# Designing an antibody against a fungal phospholipid scramblase

The target is a phospholipid scramblase from the Agaricales fungi, possibly just one domain of it.

Target sequence: MPGYTVVKDAQDNPIALVEWKSPPVIEIRGLLPKQSISSWLRLSSDRSARAMEVRSVRYIWAPHNNSINLHVGDFNRTFLANVSKIQNSIAIQITSDAINQRLLESVIIAAMLLQCGRNID

The site combines the target's N-terminal segment with nearby strands and loops. The binder is an antibody Fv.

Starting design: VH: QVQLEQSGAEVKKPGSSVKVSCKASGPNLNDIIISWVRQAPGQGLEWMGRILPDFDRTNYAQKFQGRVTFTADKSTATSYMELRSLKSEDTAVYYCARDNDDLTDASMDVWGLGTTVTVSS VL: DIVMTQSPLSLPVIPGEPASISCRSSQSALYDDGNNYLDWYLQKPGQSPQLLIYLASKRFSGVPDRFSGSGSGTDFTLTISRVEAEDVGVYYCLQTAGDLLLTFGGGTKLEIK

This is the structural model for those sequences.
Amino acid sequence: MPGYTVVKDAQDNPIALVEWKSPPVIEIRGLLPKQSISSWLRLSSDRSARAMEVRSVRYIWAPHNNSINLHVGDFNRTFLANVSKIQNSIAIQITSDAINQRLLESVIIAAMLLQCGRNID
Amino acid sequence: QVQLEQSGAEVKKPGSSVKVSCKASGPNLNDIIISWVRQAPGQGLEWMGRILPDFDRTNYAQKFQGRVTFTADKSTATSYMELRSLKSEDTAVYYCARDNDDLTDASMDVWGLGTTVTVSS
Amino acid sequence: DIVMTQSPLSLPVIPGEPASISCRSSQSALYDDGNNYLDWYLQKPGQSPQLLIYLASKRFSGVPDRFSGSGSGTDFTLTISRVEAEDVGVYYCLQTAGDLLLTFGGGTKLEIK
């Protein structure tokens, strides 16, 4: 297993740490205390989707064709983001609603984890 | 370029402790991660563990768990390795090395010159 | 508990000739992202170790192109295409031992005949 991944902002300041142990662990400074990735991006019982909790609000990552969508985890399922993998790149489309809910950092980090090709469970 | 300066040689008695310092200097020290590696006379390299100061995180090799403590002072860019309950077999050169997280595998790309610790009665 | 076995223990070479150093691990260095997490280091006499190769085959900055790394899974080779006098020293492979731990191989001493 590899060691760790440090996520940095544009000023090269560390904002998150992933430790690739069994199970893998994540910490997001100021947002998410140290916990397993599977506790933060909780796989559904039928393994078709992942729940994500940010600031006590529930969101859902679900498959959409060859990509994944993020939506609010309520009856209305308001669309918030789409993430796709293009060769060695991750393309993220994010709505103004997601930005207004201060989800940008969470979306970027979750997209990286869901698309990195490593076992996050 | 980043440089690592280590404290001077130490002569210690069995049962005592030693604390070796490692000061980083140079550009971009925001997320400096330090591994400690020792080498007994005529022997190979032995990884002791690492410290990630920005996350208050340490990883210790099992052989040293309980006997070694890594600390850091971020304001002076200095990391410390303390080895307690010294025995004659702890006689070695102790290196600090920077884990380069740009290589994404914790490769040690910058090394200190080493600190000789001699444990004798 | 990962065992890293290097061979040979000592490798006398004639300058200008090729050299190969083997590293075998009890646990695969191939991760599910397709990368082999294995480093090669050189410690020249009286010096600190220095990084040569990372990710099994990638040459670190400033390392001459006569050094190359190959292999996958449990078997890895460091090759020096034409040995020079400055290449003498002890070569170590390094692999993650799981749960963020690292383990060095025992070393291979390269020396001039």

Binder residues carry H: for the heavy chain or L: for the light, target residues have no prefix, and numbering runs sequentially along each chain. All structures and outcomes here are computed rather than measured.

## 1. H:I33->G and H:D102->S

H:I33 in CDR-H1 rests against Y4, while H:D102 in CDR-H3 only grazes K8. Does binding rise after H:I33->G and H:D102->S together?

Prediction: Yes, it rises, and both substitutions are carried forward.

The glycine makes no lasting contact. The serine meets P2, pairs backbone to backbone with Y4 and hydrogen-bonds to T5. Nearby, H:D101 trades its K8 salt bridge for contact with Y4. A small, neutral residue may let CDR-H3 lie along the target strand, though this variant cannot separate the two substitutions.

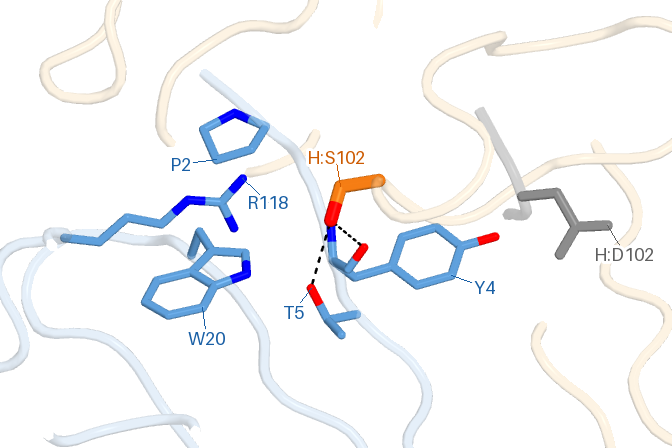
H:D102->S near P2, Y4 and T5, with the old side chain gray, the new one orange and target residues blue. The close-ups each come from a single predicted structure, whose polar contacts are dashed; the discussion ignores those that don't recur across predictions.

## 2. H:R57->H

H:R57 in CDR-H2 forms salt bridges with E19 and E27 and touches L17 and K34. Is H:R57->H good or bad for binding?

Prediction: Very bad, so arginine stays.

No reliable pose emerges. Histidine, shorter and mostly neutral, probably cannot bridge the two glutamates.

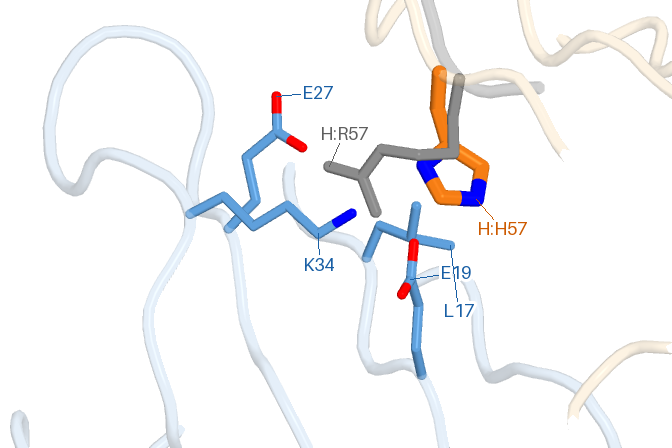
H:R57->H beside L17, E19, E27 and K34.

## 3. H:L52->Y

H:L52, also in CDR-H2, nestles against Y4 and L17. Is it true that H:L52->Y would leave binding unaffected?

Prediction: No, binding would drop sharply, and leucine is kept.

The variant cannot be placed on the target with confidence. A bulky, rigid ring plausibly overfills a space that suits leucine.

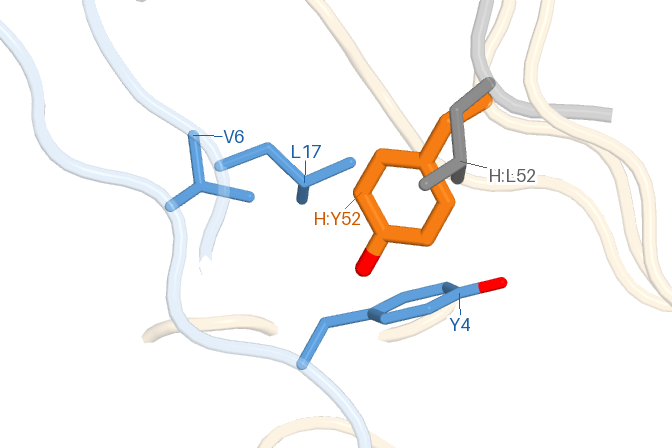
H:L52->Y beside Y4, V6 and L17.

## 4. H:D99->M

H:D99 in CDR-H3 hydrogen-bonds with Y4. Imagine a binder differing from the best design so far only by H:D99->M. How would its affinity compare?

Prediction: Much lower, so aspartate remains.

The complex is too uncertain to read contacts from, but methionine presumably cannot replace the carboxylate as a hydrogen-bond acceptor.

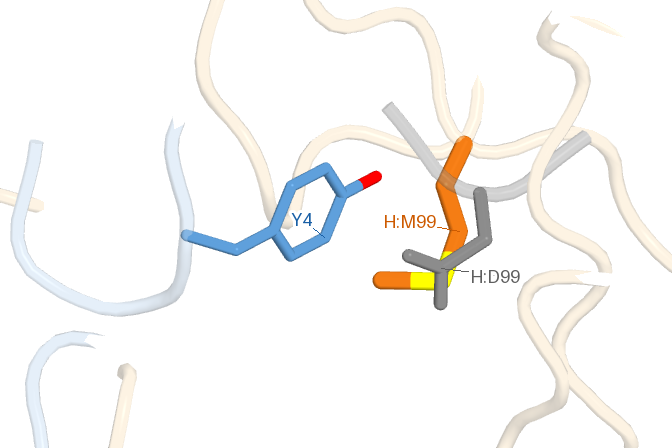
H:D99->M next to Y4.

## 5. H:S102->H and L:L100->E

H:S102 engages P2, Y4 and T5, and L:L100 in CDR-L3 lies against G3, Y4 and E19. How does a variant with H:S102->H and L:L100->E fare against the best design so far?

Prediction: It probably underperforms by a wide margin, and neither substitution is kept.

There is no trustworthy pose. Histidine may crowd the strand, glutamate may repel E19, or both.

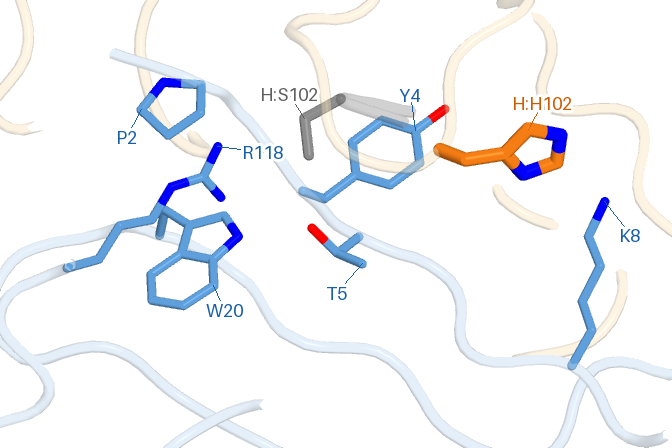
H:S102->H, overlaid on the earlier pose, near P2, Y4 and T5.

## 6. H:D31->V

H:D31 in CDR-H1 makes a salt bridge with K8. Does binding rise after H:D31->V?

Prediction: Yes, it rises, and this becomes the best design so far.

Valine itself has no steady partner. Instead, H:N30 hydrogen-bonds to K8 and H:I32 settles against V6 and K8. Releasing the salt bridge seems to let the neighbouring residues fit better.

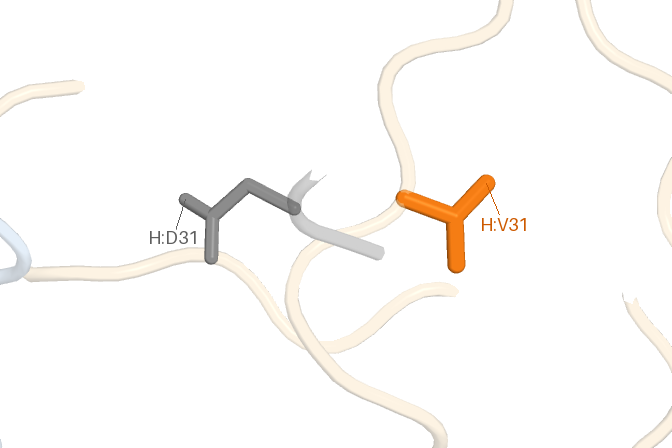
H:D31->V, with no target residue close enough to draw.

## 7. H:D101->P

H:D101 in CDR-H3 touches Y4 and T5 and hydrogen-bonds to the V6 backbone. Good or bad for binding: H:D101->P?

Prediction: Bad, so aspartate stays.

Proline holds none of those contacts, and H:S102 loses its hydrogen bonds to Y4 and T5, although L:T96 gains one to M1. The likely problem is a rigid ring with no polar group to offer the strand.

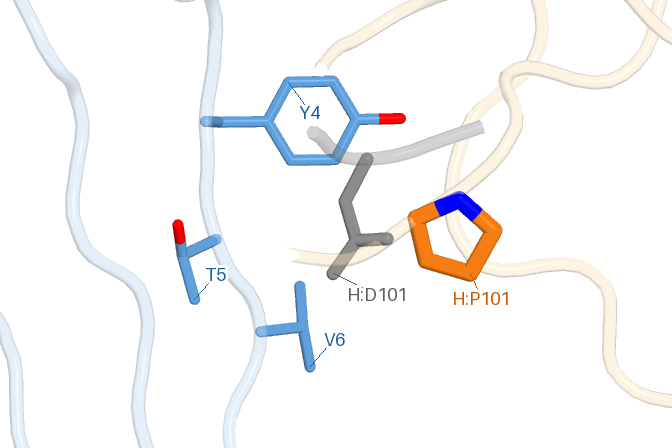
H:D101->P beside Y4, T5 and V6.

## 8. H:S102->D

H:S102 now touches P2 and hydrogen-bonds with Y4, T5 and R118. Would the reversal H:S102->D leave binding unaffected?

Prediction: No, binding would drop, and serine is retained.

The new aspartate and H:D101 both form salt bridges with K8, while the serine's contacts and the backbone bond between H:D99 and Y4 disappear. This isolates the serine's value and suggests that an acid here draws the loop away from its pairing with the strand.

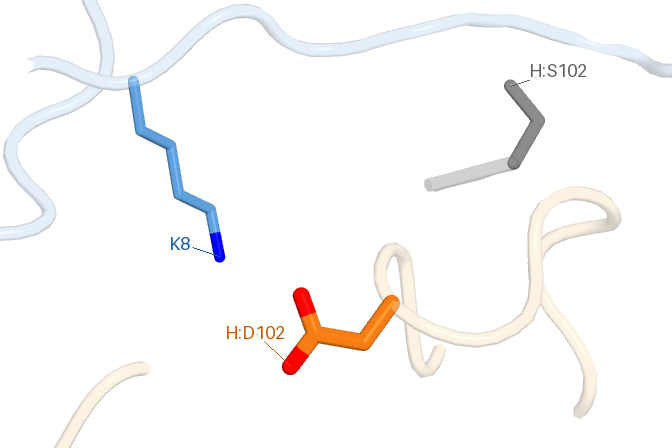
H:S102->D next to K8.

## 9. L:G98->Q

L:G98 in CDR-L3 only brushes M1, W20, K21 and S22. If L:G98->Q is the sole change, how does affinity compare?

Prediction: Roughly unchanged, and glycine stays.

Glutamine merely grazes M1, so its extra atoms apparently find little to grip or disturb.

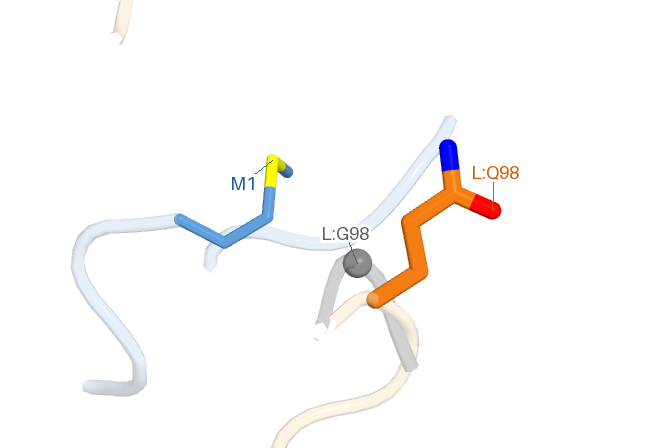
L:G98->Q next to M1.

## 10. H:V31->D and L:A97->V

H:V31 has no stable contact, and L:A97 in CDR-L3 scarcely reaches M1. How do H:V31->D and L:A97->V together affect the binder?

Prediction: It probably underperforms the best design so far, so both are dropped.

Aspartate regains the K8 salt bridge and touches V6 and P14, but H:I32 loses its contacts and H:N30 switches from K8 to the D12 backbone. L:V97 still only skims M1. The heavy-chain substitution is the likelier cause, though the light-chain one may contribute.

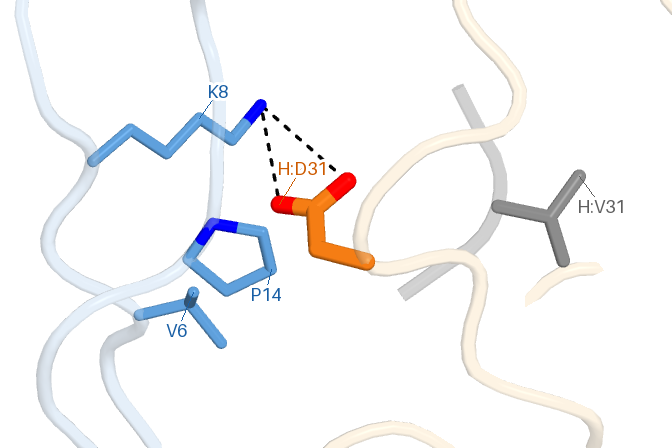
H:V31->D beside V6, K8 and P14.

## 11. L:D33->A

L:D33 in CDR-L1 forms a salt bridge with R118. Does binding rise after L:D33->A?

Prediction: No, it stays about flat, and the substitution is not adopted.

Alanine loses the contact, but L:D32 takes over the salt bridge, which probably compensates.

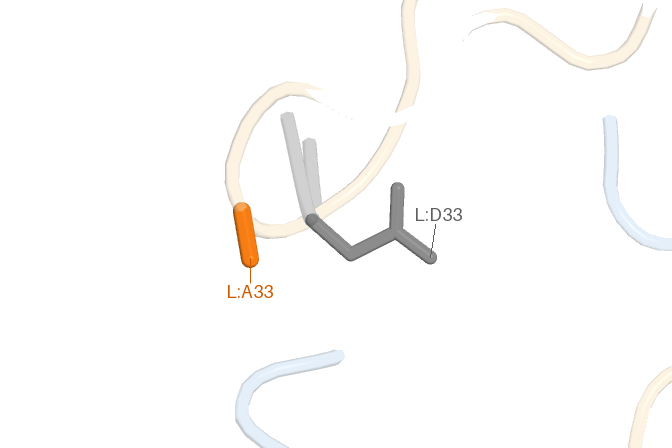
L:D33->A, with no target residue near enough to show.

## 12. H:V31->D and H:D101->P

H:V31 lacks a steady partner, whereas H:D101 contacts Y4, T5 and V6. Is combining H:V31->D with H:D101->P good or bad for binding?

Prediction: Very bad, and neither is carried forward.

Proline again gives up the strand contacts. H:D31 pairs with K8, while H:N30 and H:I32 let go of it. The drop exceeds that for proline alone, suggesting that both substitutions carry a cost.

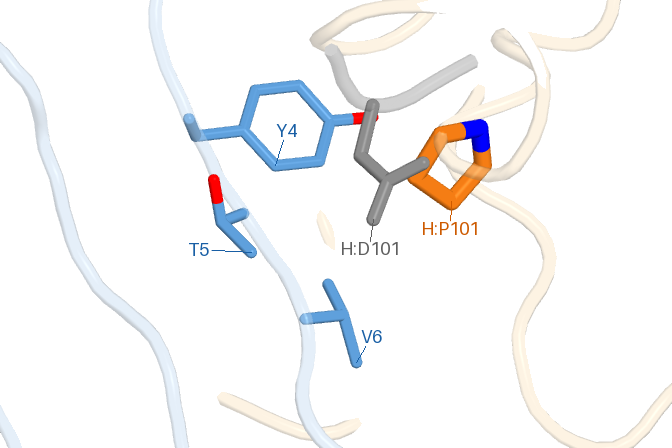
H:D101->P in the double variant, near Y4, T5 and V6.

## 13. L:Y37->S

L:Y37 in CDR-L1 leans on M1 and P2 and hydrogen-bonds to R118. Is it true that L:Y37->S would make no difference to binding?

Prediction: No, binding would drop, so tyrosine remains.

Serine still touches M1 and bonds to its backbone, but reaches neither P2 nor R118. H:S102 also loses its bond to R118. The position seems to need tyrosine's broad ring and long reach.

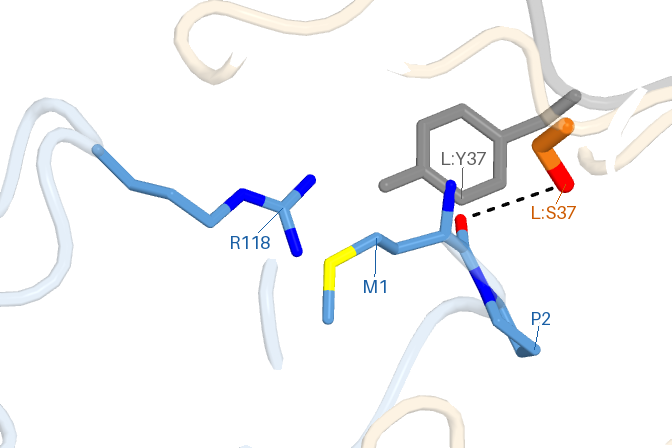
L:Y37->S beside M1, P2 and R118.

## 14. H:I32->F

H:I32 in CDR-H1 sits against V6 and K8. Imagine making only H:I32->F. How would affinity compare with the best design so far?

Prediction: It would be comparable, and isoleucine stays.

Phenylalanine contacts K8 and P14, while H:N30 loses its bond to K8 and H:F55 leaves V6. Gains and losses apparently cancel.

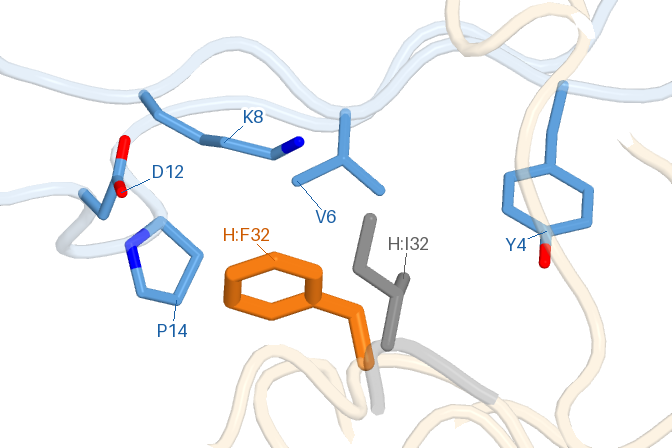
H:I32->F near V6, K8 and P14.

## What this target asks of a binder

The best design overall carries H:I33->G, H:D102->S and H:D31->V. It is predicted to bind far better than the starting design, with moderate confidence in the modelled interface.

Final design: VH: QVQLEQSGAEVKKPGSSVKVSCKASGPNLNVIGISWVRQAPGQGLEWMGRILPDFDRTNYAQKFQGRVTFTADKSTATSYMELRSLKSEDTAVYYCARDNDSLTDASMDVWGLGTTVTVSS VL: DIVMTQSPLSLPVIPGEPASISCRSSQSALYDDGNNYLDWYLQKPGQSPQLLIYLASKRFSGVPDRFSGSGSGTDFTLTISRVEAEDVGVYYCLQTAGDLLLTFGGGTKLEIK

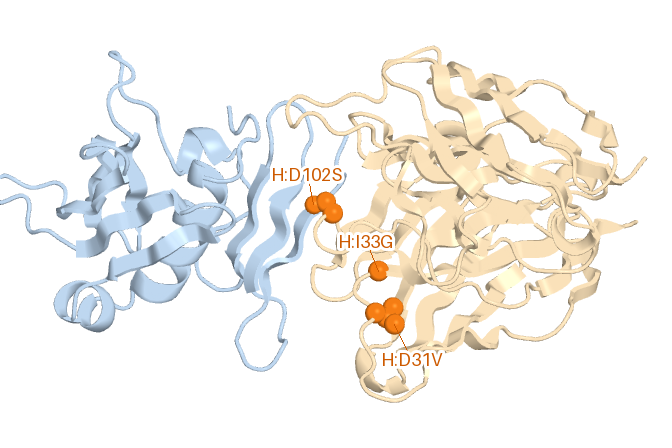
The final complex, with the target pale blue, the binder pale orange and side chains that differ from the start as orange spheres.

The predictions favor a CDR-H3 that hydrogen-bonds along the strand from Y4 to V6, using aspartates at H:99 and H:101 and a small, neutral serine at H:102. Around it, they favor leucine at H:52 against Y4 and L17, arginine at H:57 for E19 and E27, and tyrosine at L:37 spanning M1, P2 and R118. Valine is preferred to aspartate at H:31, apparently because a hydrophobic H:32, either isoleucine or phenylalanine, can then meet the target. L:33 and L:98 tolerate the substitutions tried, and glycine at H:33 is never tested alone.

The predictions argue against a bulky ring at H:52, histidine at H:57, methionine at H:99, proline at H:101 and a short side chain at L:37. They also discourage pursuing K8 with aspartate at H:31 or H:102, where a salt bridge appears to cost more in surrounding contacts than it returns.